The target was a DUF2188 domain-containing protein from an unclassified Mesotoga, possibly a single domain of it: MDHHEELRKIPSISEEIIENIYHVRPHEGSWIVDHESEERIIHRFDEKDDTITAASELAGSSPEGKLVIHDSKGNVDRDETVRIR

The starting design was a 93-residue minibinder: DLRERYAFDPGGRDVLQRAMLDLQIAVLRRNGGDPEVLRAFEAARASLDMLGLGHYEYEVEVTMERTDPAAHRRYVELRRAYYSWLRVQRALQ

Structure prediction before any mutation:
């Protein structure tokens, strides 16, 4: 088979717009904030509303921040684009 | 003061240790839900963000609990008061 065909298929370097997505999830009887690209816990609160507030502050610190809020069973409840100003 | 208690090193680990010290200093200056103390807490967190360490606040909390449990208890109270206050402020805007 023609080896030139393989050499012509150079994968293009894709520019990914890295979305700044924060999650609010239940975790071991509490609520946590984490970032979609990382596995570390950023915040942990007993109350979901405080957790949402902290996650919203993080998401709103960038122009394309998003917030994904989970229910107590871990399923996605809602998502939203966050703007603080 | 807290700086003498925590050694500094110019490596990357020292950046995290410095951010932890600044946060602990802000906590020790806490005076109930005083708005000036809440603003100092916010400024300390903003400094953490400027150092690229904003995603490490829980790790700072866990370390604080291990090394200074009284400061940790005050930190937890301050953080809860701050986010509860912030939630109300954003609902008013």
């Amino acid at each position: 088979m023609d080896h030139h065909e393989e050499l012509r298929k150079i994968p293009s370097i894709s520019e990914e717009i890295i979305e700044n997505i924060y999650h609010v999830r239940p975790h071991e009887g509490s609520w946590i904030v984490d970032h979609e690209s990382e596995e570390r816990i950023i915040h942990r609160f007993d109350e979901k509303d405080d957790t949402i507030t902290a996650a919203s502050e993080l998401a709103g610190s960038s122009p394309e921040g998003k917030l994904v809020i989970h229910d107590s069973k871990g399923n996605v409840d809602r998502d939203e684009t966050v703007r603080i100003r | 003061d807290l700086r003498e208690r925590y050694a500094f090193d110019p490596g990357g680990r020292d950046v995290l240790q410095r951010a932890m010290l600044d946060l602990q200093i802000a906590v020790l200056r806490r005076n109930g839900g005083d708005p000036e103390v809440l603003r100092a807490f916010e400024a300390a967190r903003a400094s953490l963000d400027m150092l690229g360490l904003g995603h490490y606040e829980y790790e700072v909390e866990v370390t604080m609990e291990r090394t200074d449990p009284a400061a940790h208890r005050r930190y937890v109270e301050l953080r809860r008061a701050y986010y509860s206050w912030l939630r109300v402020q954003r609902a008013l805007q």

The site combined a target strand (I42 to F45), its flanking loops and a helix face running from D49 to L58. The binder's helix 4 lay along the strand, with Y58 hydrogen-bonded backbone to backbone with target I42. Its helix 5 met the target helix through Y83, L86 and R87. All structures and binding changes here were computational predictions, with no measurement to confirm them.

Each candidate was made from the best design so far, the parent, and compared with it. Mutations always refer to the binder.

The first candidate, S47R+E61D+L78V, was predicted to improve binding and became the parent. The shorter D61 formed a salt bridge with target R44, whereas E61 had made no lasting contact. Positions 47 and 78 stayed out of the interface. The bridge was a plausible contributor, but the pose also shifted, bringing binder Y58 against target H43 and giving binder E57 a hydrogen bond to it.

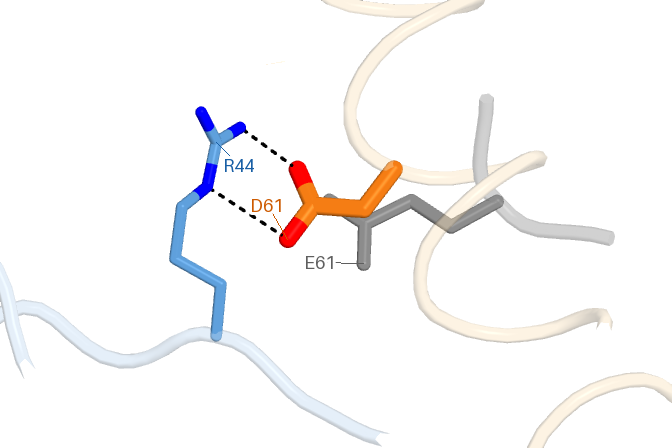
E61D beside target R44, with the old side chain in gray, the new one in orange and the target in blue. The close-ups each come from a single predicted structure, whose polar contacts are dashed; the description keeps to bonds found in a majority of the models.

With F8G+G54A, computed binding went up, and both mutations were kept. Position 8 made no persistent contact either way. Binder A54 brushed target I42, as the glycine had, and now L58 too. Alanine suits a helix better than glycine, which may have helped, but such faint contacts explained little.

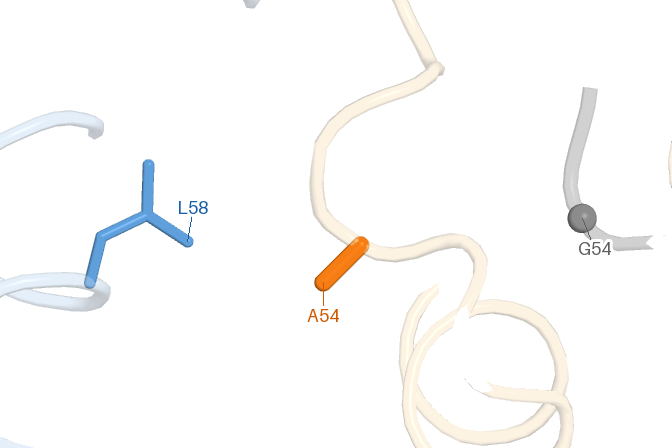
G54A near target L58, with the old binder overlaid on the new pose.

Y58V+Q93N underperformed badly in silico, and the complex could not be modelled reliably. Y58 had lain across target I41, I42, H43 and R44, while Q93 had only grazed target R85. Losing the broad aromatic ring was therefore the likelier cause.

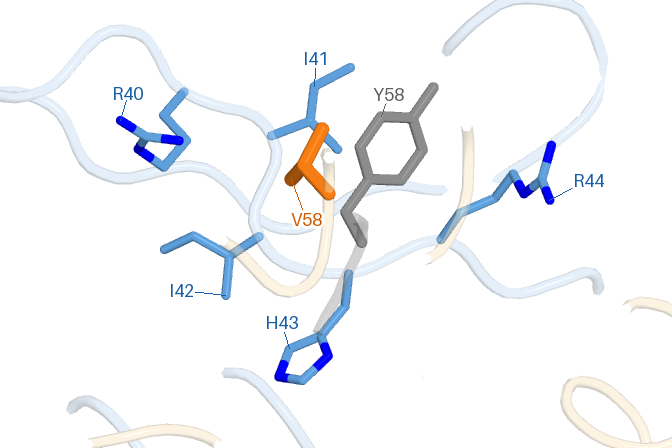
Y58V placed on the parent's pose, beside target R40 to R44.

A40R+M50W was predicted to be helpful and was carried forward. Neither position touched the target consistently, before or after. Binder H55 gained a backbone hydrogen bond with target R40 while losing its contacts with target Y22 and H35 and its hydrogen bond to E38. These changes offered no clear explanation.

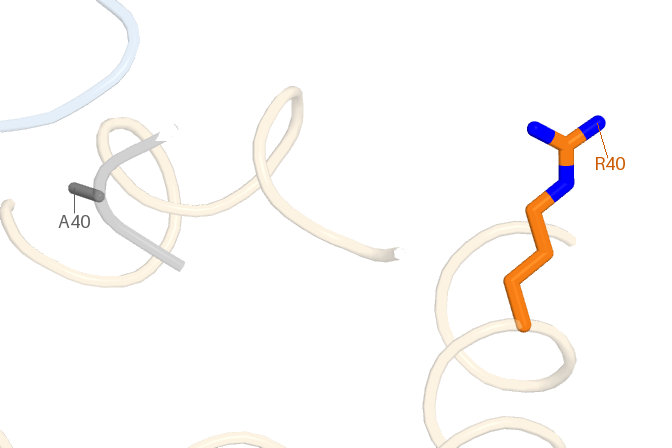
A40R, with the old binder overlaid on the new pose and no target residue near enough to draw.

The modelled interface deteriorated with A54F+L86H. F54 rested against target L58, which the alanine had only skimmed. H86 stayed against target T53 but exchanged the leucine's packing with target E57 for a hydrogen bond. The added bulk or the lost nonpolar surface may have cost more than the new contacts returned.

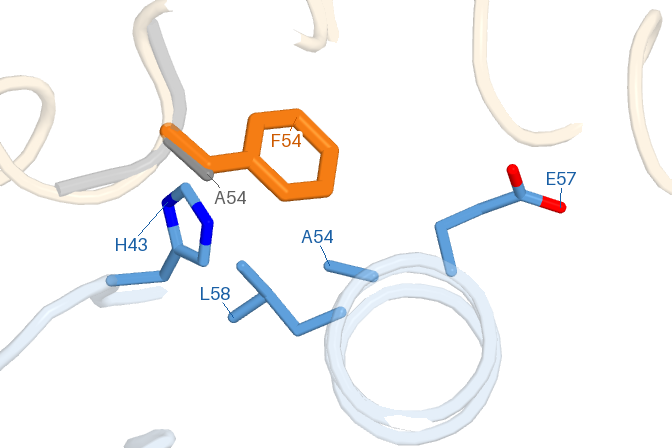
A54F among target H43, A54, E57 and L58, with the old binder overlaid on the new pose.

E57T+Y58W was predicted to impair binding severely, leaving no trustworthy pose. The mutations replaced both the glutamate that hydrogen-bonded to target H43 and the tyrosine covering the strand. Keeping an aromatic ring at 58 was not enough in this combination.

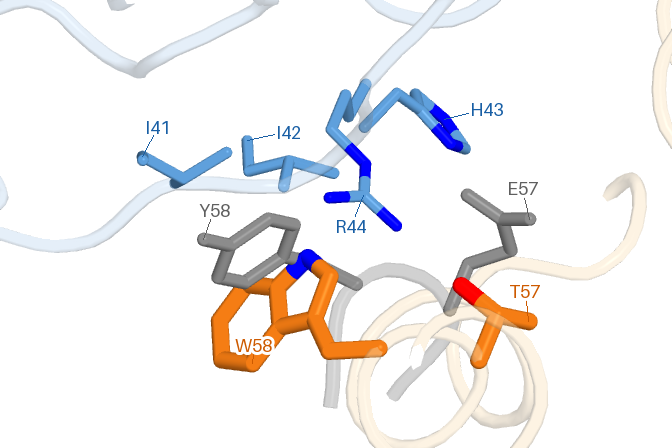
Y58W and E57T placed on the parent's pose, beside target I41 to R44.

Computed binding fell sharply with R79Q+R87G. Q79 still lay against target F45 but lost the hydrogen bond to the target's R44 backbone. Glycine gave up everything R87 had supplied: a salt bridge with target D50, plus packing and hydrogen bonds with T53 and D49, the latter through its backbone. It may also have weakened helix 5.

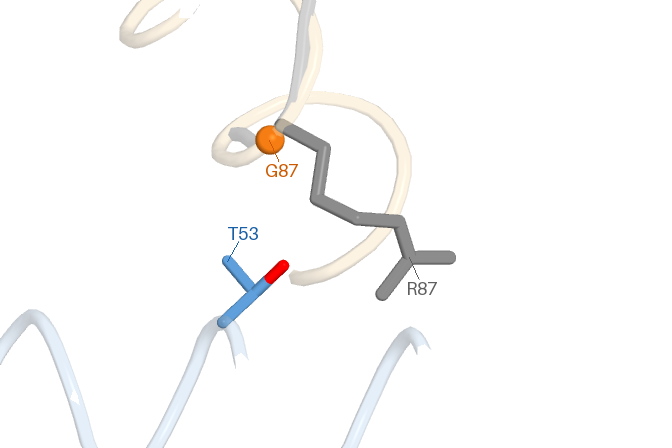
R87G near target T53, with the old binder overlaid on the new pose.

L51R+Y58D+D61M was predicted to be harmful. D58 kept the backbone bond to target I42 and formed a salt bridge with target R44, but retained packing only with I41. M61 lost the aspartate's bridge to R44, and R51 lost a glancing contact with target E57. The salt bridges made by binder E65, R80 and R90 also disappeared. A pose could thus survive without the tyrosine, perhaps because the aspartate paired with R44.

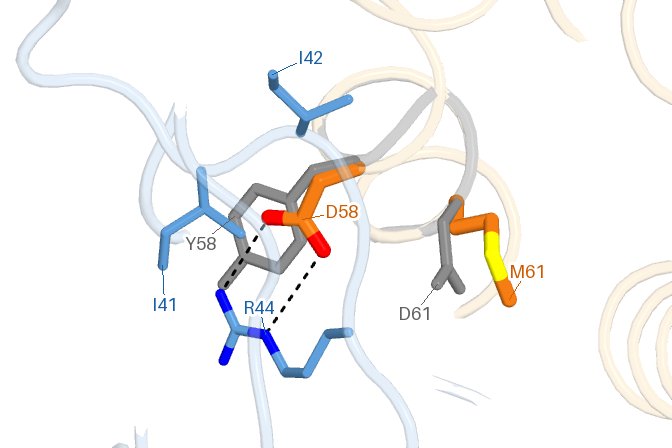
Y58D and D61M near target I41, I42 and R44, with the old binder overlaid on the new pose.

L51P+E57Q+R80L also underperformed in silico. Q57 remained against target H43 without the hydrogen bond, and L80 traded a salt bridge with target D46 for packing against F45 and D50. P51 made no lasting contact and may have distorted helix 4. The pose moved, drawing binder Y58 off target I42 and H43, and binder Y83 off target F45.

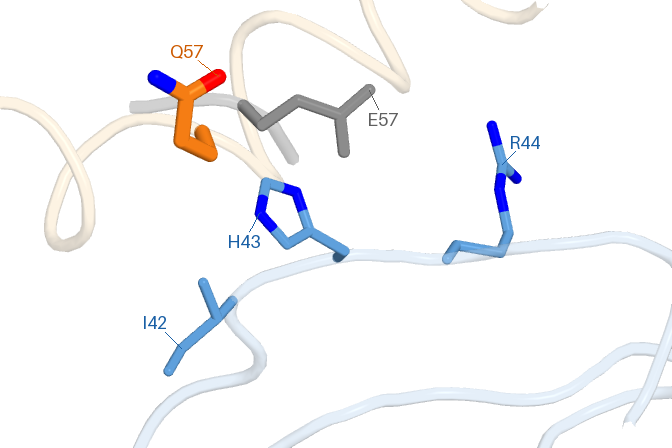
E57Q beside target I42, H43 and R44.

For A54T+R87N, computed binding went down. T54 made fuller contact with target H43 and L58, but N87 only grazed target T53. Short and neutral, asparagine did not reproduce the arginine's bonds to target D49 and D50, which probably outweighed any gain at 54.

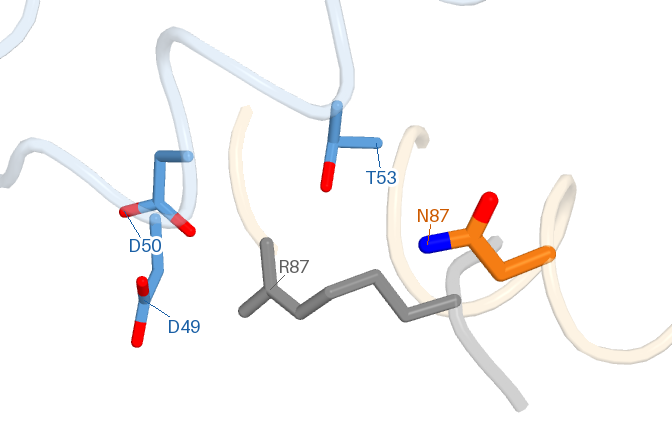
R87N near target D49, D50 and T53.

E65L+R87H was predicted to impair binding. Leucine reduced the salt bridge with target R44 to a light touch. In a shifted pose, H87 hydrogen-bonded to target E57 and left D49, D50 and T53 behind. Each mutation removed a charge pair, so either could have contributed.

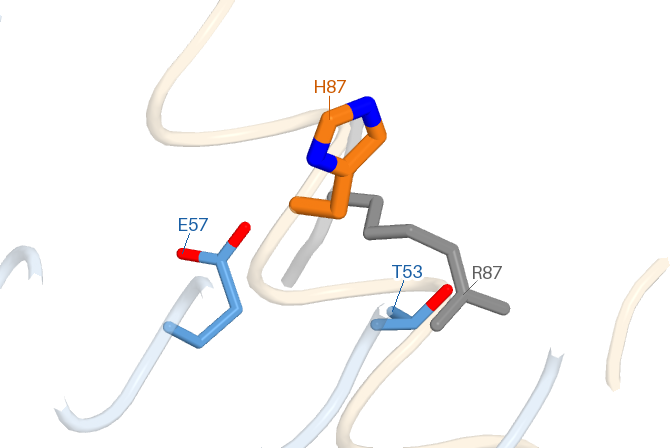
R87H near target T53 and E57, with the old binder overlaid on the new pose.

Y58Q+L86Q was predicted to be very harmful, and no dependable binding mode emerged. Flexible polar amides replaced the ring over the target strand and the leucine against target T53 and E57, presumably weakening both halves of the interface at once.

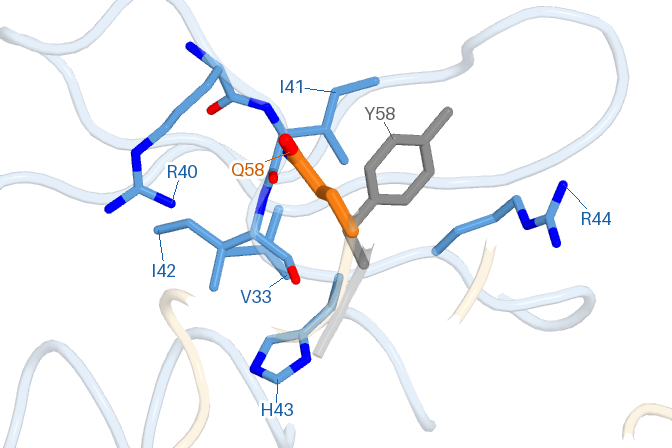
Y58Q placed on the parent's pose, near target V33 and R40 to R44.

With H72E+Y83W+R90Y, the modelled interface deteriorated markedly. Position 72 remained in faint contact with target R44. W83 kept the packing with target F45, T53 and A54, but touched E57 in place of D50. Y90 removed a like-charge approach to target R85, yet turned the salt bridge with target E57 into a hydrogen bond. Binder R87 also lost its hydrogen bond to the target's D49 backbone and its packing with T53, possibly displaced by the larger ring at 83.

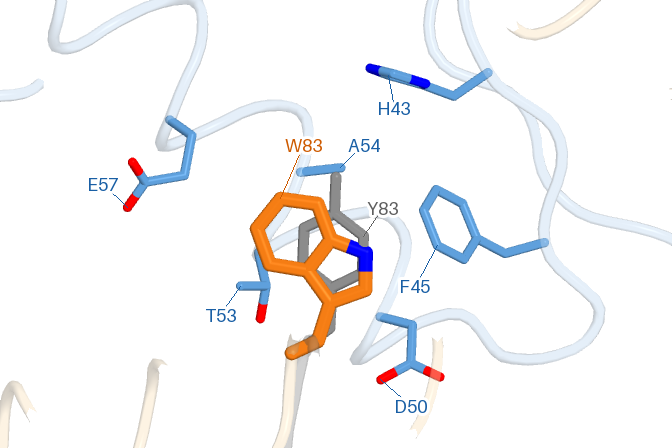
Y83W among target H43, F45, D50, T53, A54 and E57.

E57V+L86M underperformed in silico. V57 still touched target H43, but its side chain could not hydrogen-bond, while M86 preserved the leucine's contacts. Binder Y58 slipped off H43, and binder R90 lost its bridge to target E57. As with E57Q, packing alone seemed a poor substitute for the glutamate's hydrogen bond.

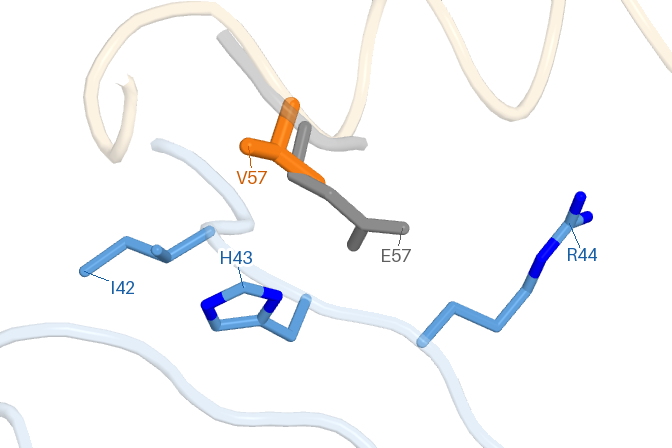
E57V beside target I42, H43 and R44.

Y58K+S84F sent computed binding steeply down and yielded no credible pose. Lysine removed the ring and put a positive charge near target R40 and R44, a likely mismatch. S84 had made no stable contact in the parent, though a bulky phenylalanine there could have interfered too.

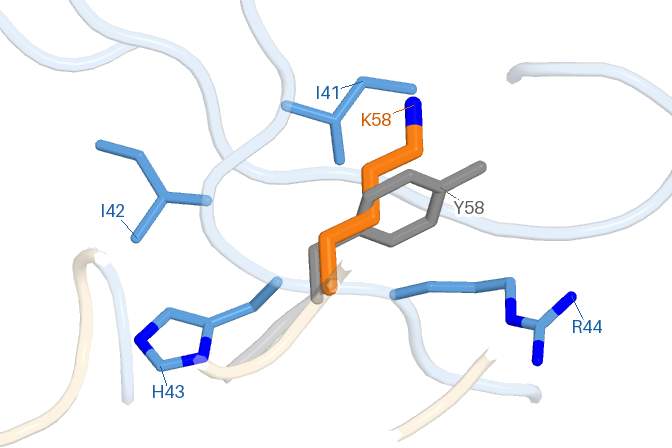
Y58K placed on the parent's pose, beside target I41 to R44.

D61E+H72D+R79L was predicted to impair binding greatly, and its placement was uncertain. All three positions had faced target R44: D61 through a salt bridge, H72 marginally and R79 through a hydrogen bond to its backbone. Leucine could not supply that bond, which R79Q had also lost, and the starting design's E61 had not formed the bridge.

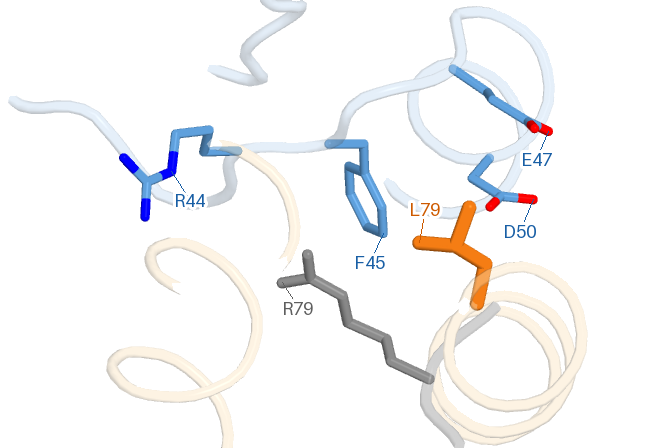
R79L placed on the parent's pose, near target R44, F45, E47 and D50.

The best design overall carried F8G+A40R+S47R+M50W+G54A+E61D+L78V. It far outperformed the start in silico, with a confidently modelled interface: DLRERYAGDPGGRDVLQRAMLDLQIAVLRRNGGDPEVLRRFEAARARLDWLGLAHYEYEVDVTMERTDPAAHRRYVEVRRAYYSWLRVQRALQ

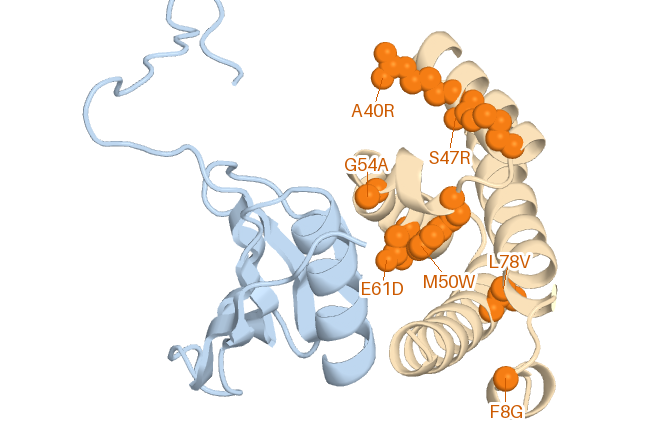
The final complex, with the target in pale blue, the binder in pale orange and side chains changed from the start as orange spheres.

Because mutations always came in groups, single-position preferences remained inferences. Along the target strand, the predictions favored tyrosine at binder position 58, covering target I41 to R44 and pairing with the I42 backbone. Every candidate that replaced it fared worse. They also favored binder E57 against target H43, and the acidic binder residues D61 and E65 around target R44, with binder H55 hydrogen-bonding to target R40.

On helix 5, the predictions favored a nonpolar centre, with Y83 over target F45, T53 and A54, and L86 against target T53 and E57. Around it they favored arginines: R79 for the target's R44 backbone, R80 for target D46, R87 for target D49, D50 and T53, and R90 for target E57. They argued against shortening or neutralizing these arginines, enlarging binder A54 or Y83, and giving up salt bridges or hydrogen bonds for extra packing.